The target is an SMI1/KNR4 family protein from Planctomycetia, possibly a single domain of it. Its binding site consists mostly of loops, rich in glycine and acidic residues.

Target sequence: MVTAETAKRLLAFHGEVRPQPLADWIGSFVIPSAIERYYREVGPANITIETHGNPYFLPCLADLWKFQTGYRWNGLSGEPIDDWNDDWLVVADDGGDPFIFERTSGAVLHALHGAGEWDAGVIFPDLNTMAACLAQLGAIVAEAGDAYMEEDCSIRPEFRERASALLQKLLGPRLDAEAVLGTLGW

Starting binder, a 65-residue minibinder: MTREERRELLVEEFRELYKEVMEERSEQANRPDGDKKDLPLPKSELKEMLLELWEALKEEVDKDD

This is the structural model for those sequences.
């Protein structure tokens, strides 16, 4: 199980972490308790994590409701998007591919944009694990620079193997780090 | 220019292209656009296209040995 302290420490390599008050939440439903706790105890504050491919972005709580633009409502018209699952709250992205907090389960899903539908599947068991795993992948890239890539921009086996081992420790036995990496394009 | 020198240049240029394409994808997603599931090409399809381009470019460089 990834603690808030571990997630916070790993994220702090990449940017500002700070406790963020409930008053920053402006969403249309009561803030989920897991979201309130995550922003109080881990507290990403608009962190960009440079990584393989697109960077990951973790918004602060004050921007979180606005971050739903293009998922929950149309960013040009402001109208609700009919096929958005009301149970879903986007909490981070990967170049527009959302990491989605599922309110009923507490799990984090991932989906690809540009597919005409959100075919979302579970990728992390909770918010702390999401933050820690994304931060860990970014740290591998930051330490290696371009050395982690083959000539064709695929990830060298030794770096992918290291990523898999580190993520597996964070994910525990129920989730497969290889599957998570595959979903993220590693 | 030798074949090895051409290959090294190809690698550098392809890496820059890869980074630029991924940055453009991220910039498109950050625009206040309508519905993000309608943005161009999912990342997996884009990566497949880039790999196909790499193989074609590598093949062209290797033809002159």
């Amino acid at each position: 199980m990834v603690t808030a302290e571990t997630a916070k420490r790993l994220l702090a390599f990449h940017g500002e972490v700070r406790p963020q008050p409930l008053a920053d939440w402006i969403g249309s439903f009561v803030i989920p308790s897991a979201i309130e706790r995550y922003y109080r105890e881990v507290g990403p504050a608009n962190i960009t994590i440079e990584t393989h491919g697109n960077p990951y972005f973790l918004p602060c709580l004050a921007d979180l409701w606005k971050f739903q633009t293009g998922y929950r409502w149309n960013g040009l018209s402001g109208e609700p998007i009919d096929d958005w699952n009301d149970d879903w709250l986007v909490v981070a992205d990967d170049g527009g591919d959302p990491f989605i907090f599922e309110r009923t389960s507490g799990a984090v899903l991932h989906a690809l944009h540009g597919a005409g539908e959100w075919d979302a599947g579970v990728i992390f068991p909770d918010l702390n694990t999401m933050a820690a795993c994304l931060a860990q992948l970014g740290a591998i890239v930051a330490e290696a620079g371009d050395a982690y890539m083959e000539e064709d921009c695929s990830i060298r086996p030794e770096f992918r193997e290291r990523a898999s081992a580190l993520l597996q420790k964070l994910l525990g036995p129920r989730l497969d780090a290889e599957a998570v990496l595959g979903t993220l394009g590693w | 220019m030798t074949r090895e020198e051409r290959r090294e240049l190809l690698v550098e240029e392809f890496r820059e292209l890869y980074k630029e394409v991924m940055e453009e994808r991220s910039e498109q997603a950050n625009r206040p656009d309508g519905d993000k599931k309608d943005l161009p090409l999912p990342k997996s399809e884009l990566k497949e296209m880039l790999l196909e381009l790499w193989e074609a470019l590598k093949e062209e460089v290797d033809k002159d040995d």

The binder meets the site with two helices and their connecting loop. Each round makes a substitution in the template, the best design so far. All structures and outcomes here are computed, and none has been checked by experiment.

Lys43, in the binder's second helix, forms a salt bridge with the target's Asp94. What does K43P do? The design ranks worse. Proline rests against the target's Asp97, but the bridge is gone, as is binder Tyr18's contact with target His52. Losing a positive charge beside an acidic patch is the likely cost.

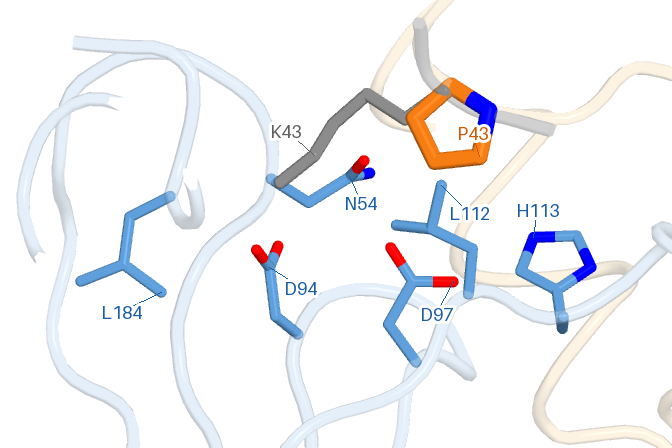
K43P near the target's Asp94 and Asp97, with the old side chain gray, the new one orange and target residues blue. The close-ups each come from a single predicted structure, whose polar contacts are dashed; the text goes by what most predictions agree on, which may be fewer bonds.

What if the same bridging lysine becomes glycine, in K43G? Predicted affinity falls. Gly43 holds no steady contact, Tyr18 again leaves the target's His52, and binder Asp33 loses its backbone hydrogen bond to target Gly75. Both replacements remove the charge and are poor helix formers, so either effect could contribute.

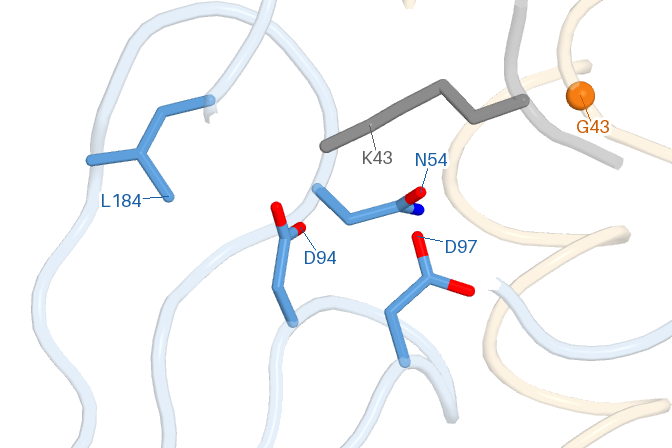
K43G with the target's Asn54, Asp94, Asp97 and Leu184.

Arg25, in the first helix, hydrogen-bonds to the target's Asn54 and His113 and pairs with its Asp97. How does the charge reversal R25D fare? It ranks about level with the template. Aspartate keeps a hydrogen bond to His113, while binder Ala29 settles against that histidine and Pro32 bonds to the backbone of target Leu76. These gains may offset the lost bridge.

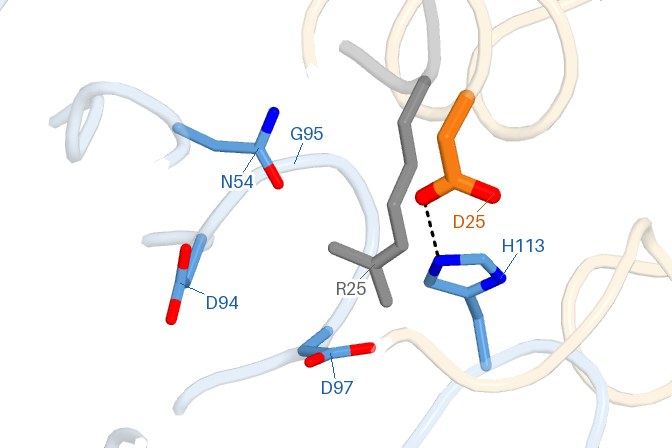
R25D with the target's Asn54, Asp97 and His113.

Leu39, in the binder's loop, lies against the target's His113. What follows from L39S? The score hardly moves. Serine hydrogen-bonds to the same histidine, which apparently accepts a polar partner as readily as a hydrophobic one.

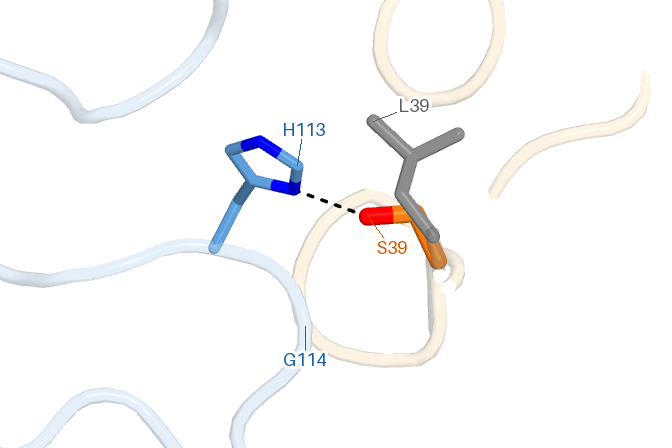
L39S beside the target's His113 and Gly114.

Ser26, in the first helix, only grazes the target's Asn54, Pro55 and Gly95. Does S26P matter? The variant is inferior by the score. Proline makes no lasting contact, and neighboring Arg25 trades the target's Asn54 and Asp97 for its Glu50. Lacking a backbone NH, proline probably distorts the helix and shifts its seating.

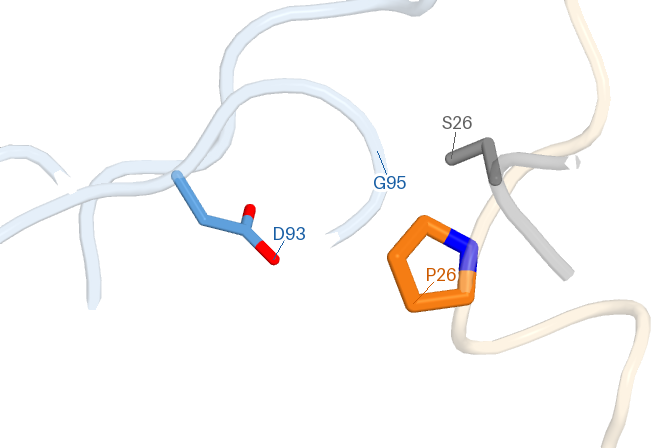
S26P near the target's Asp93 and Gly95, with the old binder overlaid on the new pose.

The binder's loop residue Asp38 brushes the target's Gly114 and Gly116. What comes of D38E? Predicted affinity is essentially unchanged. Glutamate keeps the charge and only skims Gly116, so its extra length seems to find little use.

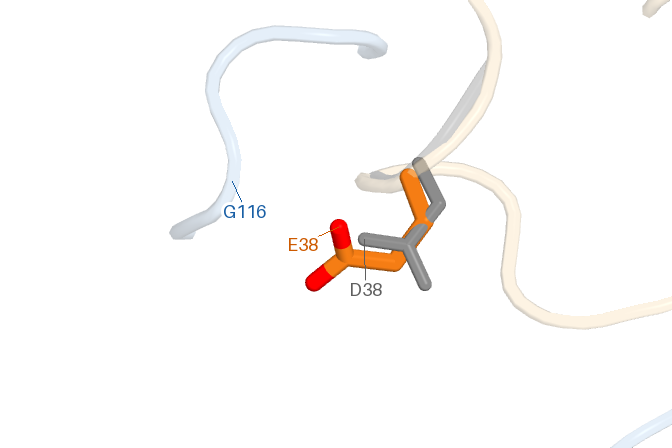
D38E beside the target's Gly116.

Lys19, in the first helix, makes a salt bridge to the target's Asp146. How does K19R compare? The two rank about equally. Arginine forms the same bridge, suggesting that either positive side chain serves.

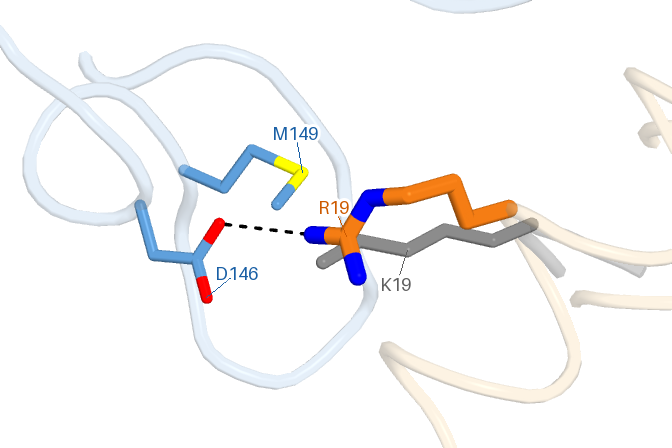
K19R with the target's Asp146 and Met149.

Ala29, late in the first helix, lightly touches the target's Gly95 and Gly96. Where does A29P rank? It ranks lower than the template. Proline has no stable partner, and binder Arg25 loses its hydrogen bond to target Asn54, its bridge to Asp97 and its packing against His113. A disturbed helical turn is a plausible cause.

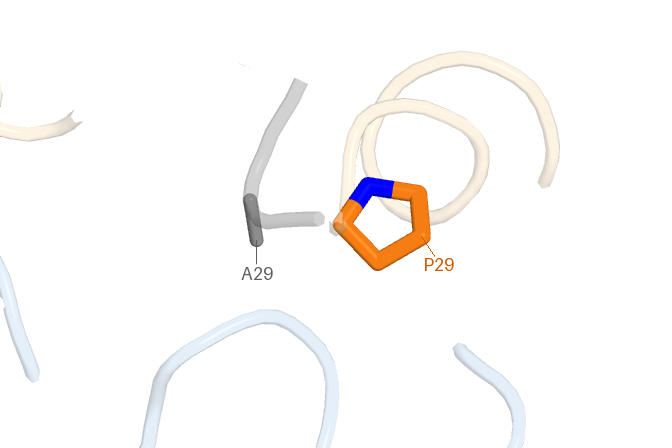
A29P, with the old binder overlaid on the new pose.

Lys47, in the second helix, hydrogen-bonds to the backbone of the target's Gly185. What is the effect of K47R? The ranking holds steady. Arginine keeps the bond and also leans on Gly185, so both donors appear adequate.

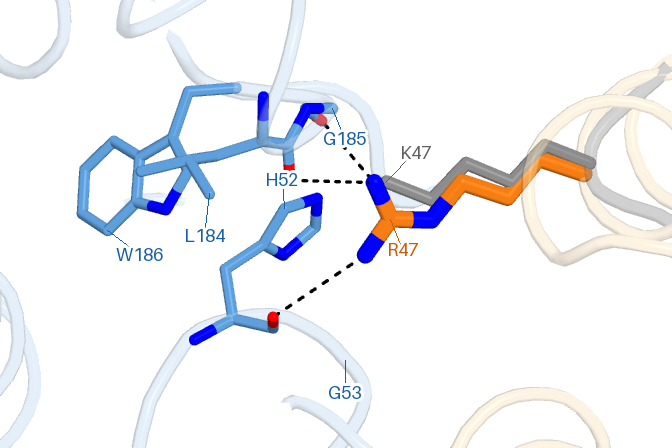
K47R with the target's Leu184, Gly185 and Trp186.

Asp35, in the binder's loop, rests on the target's Ile81, close to the like charge of its Asp83. What happens with D35N? The design scores much as before. Asparagine retains the Ile81 contact and removes the charge, which suggests that any repulsion was mild.

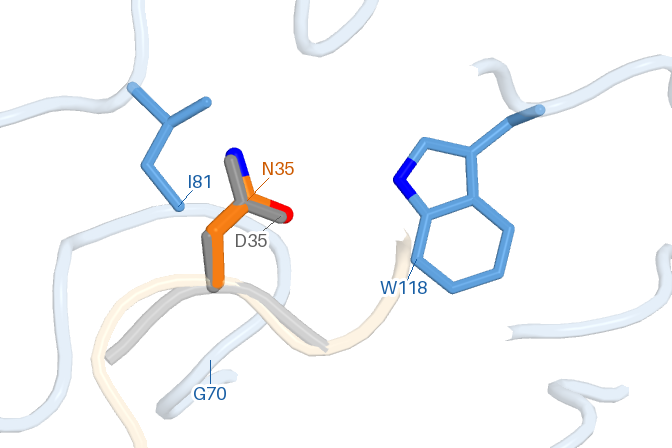
D35N with the target's Gly70, Ile81 and Trp118.

Glu23, in the first helix, makes only glancing contact with the target's Asn54. How does E23D turn out? Predicted affinity stays about the same. Aspartate is just as peripheral, which probably explains the tolerance.

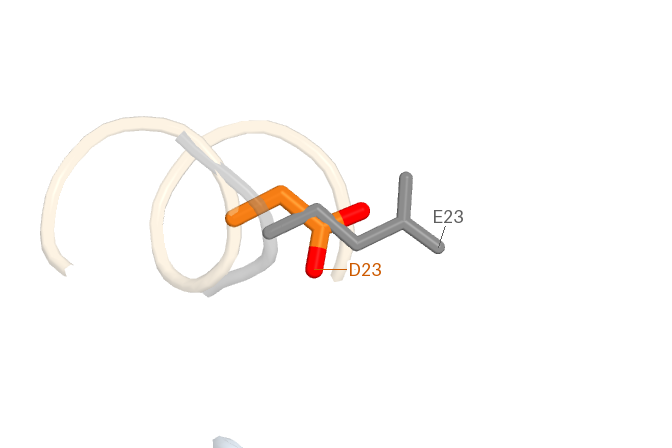
Close-up of E23D in the binder.

The template still has Ala29 just reaching the target's Gly95 and Gly96. What does A29V bring? This design ranks worse. Valine presses against both glycines and the target's His113, while binder Leu39 loses its hold on that histidine. Added contact is no guarantee of a gain: branched valine may crowd this spot and, like proline, suits a helix less well than alanine.

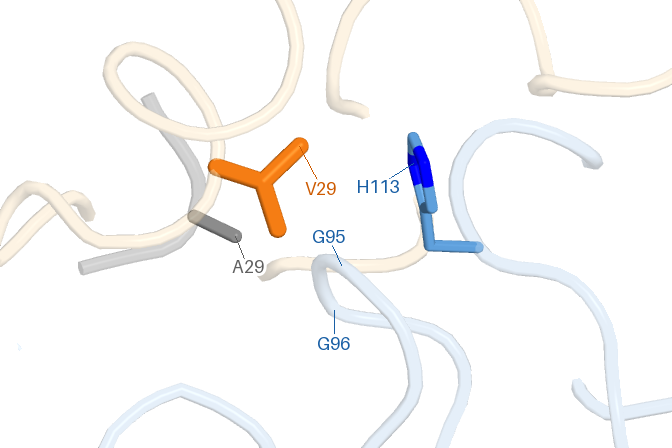
A29V against the target's Gly95, Gly96 and His113.

Pro42, at the end of the binder's loop, sits against the target's Leu112 and Gly114. How is P42S rated? It comes out roughly even. Serine gives up that packing and merely brushes the target's His113, so the ring's contacts seem dispensable.

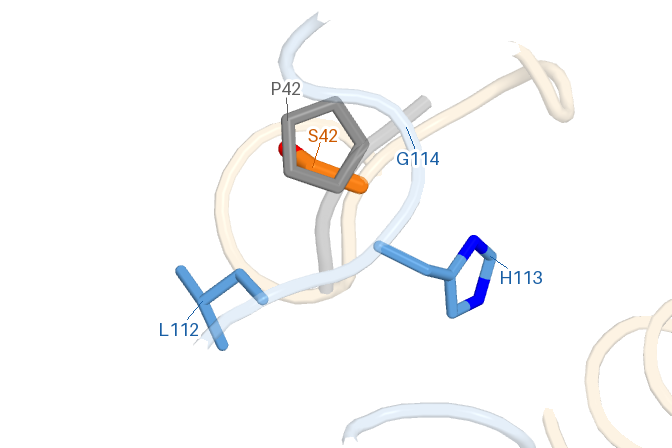
P42S with the target's Leu112, His113 and Gly114.

Pro40, also in the loop, scarcely reaches the target's His113. What does P40G do? Predicted affinity rises sharply, and this design becomes the template. Glycine itself only grazes the target's Gly114. Elsewhere, binder Arg15, Ser26 and Ala29 gain packing against target Met149, Gly95 and His113, respectively, while Asp33 and Gly34 lose their backbone bonds to target Gly75, and Leu39 its packing on His113. A freer loop may let the binder settle more comfortably. However, the same gains appeared with L39S to no benefit, so contacts alone do not explain the jump.

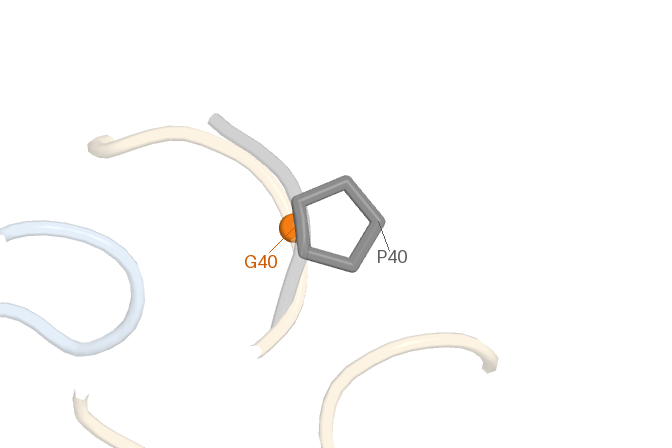
Close-up of P40G in the binder.

With Gly40 in place, binder Arg25 hydrogen-bonds to the target's Asn54 and Asp94 backbone, bridges to its Asp97 and lies against its His113. How does R25N fare? It is superior by the score and becomes the template. Asparagine hydrogen-bonds to His113, while binder Lys43 takes over the bridge to Asp97 and the bond to the Asp94 backbone. Lys43 releases the backbone of target Leu184, and binder Tyr18 loses a hydrogen bond to target His52. The shorter side chain probably leaves the acidic patch to Lys43. Aspartate reached His113 too, without a gain, but it carries a negative charge and was tried in the earlier template.

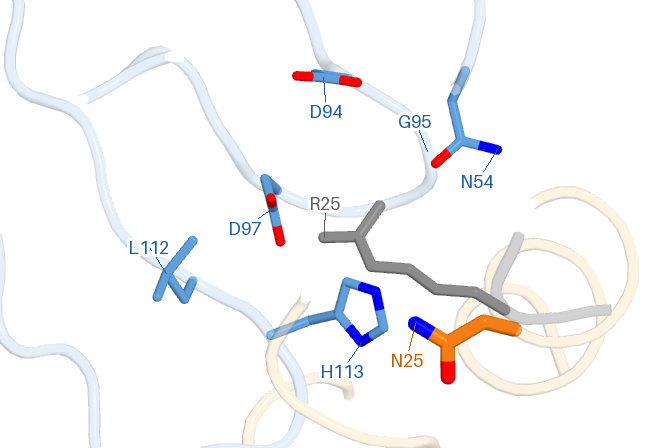
R25N with the target's Asn54, Asp94, Asp97 and His113.

The best design overall carries P40G and R25N and ranks far better than the start, with a confidently predicted interface.

Final sequence: MTREERRELLVEEFRELYKEVMEENSEQANRPDGDKKDLGLPKSELKEMLLELWEALKEEVDKDD

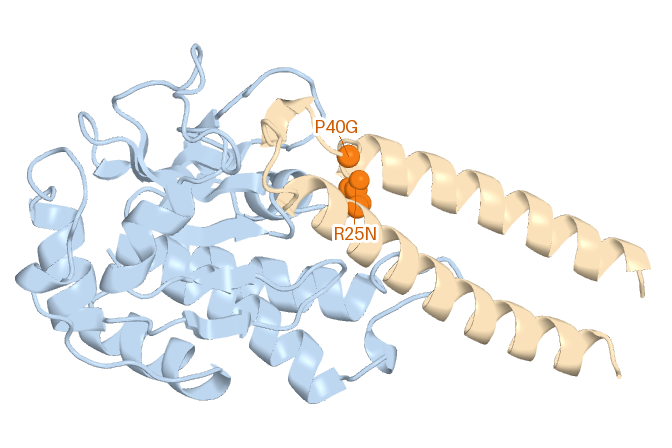
The final complex, with the target pale blue, the binder pale orange and the changed side chains as orange spheres.

For this target, the predictions favor a lysine at binder position 43 facing the target's Asp94 and Asp97, a short, neutral hydrogen-bonding residue at 25 facing His113, and a flexible glycine at 40. Small serine at 26 and alanine at 29 suit the surface around the target's Gly95 and His113, and either lysine or arginine at 47 reaches its Gly185.

The rest of the modelled interface rests largely on residues that were never varied. The binder's Phe14, Tyr18, Met22, Leu51 and Trp54 supply bulky packing against the target's His52, Gly53 and Glu151 to Cys153, while its Arg7 pairs with Glu151 and Arg15 bonds to the nearby backbone. In the loop, binder Lys36 and Lys37 bond to the target's backbone and lie against its Trp118, with Lys37 also bridging to Asp83.

Positions 19, 23, 35, 38, 39 and 42 tolerate the substitutions tried. The predictions argue against proline at 26, 29 or 43, valine at 29, glycine at 43, and keeping the rigid proline at 40.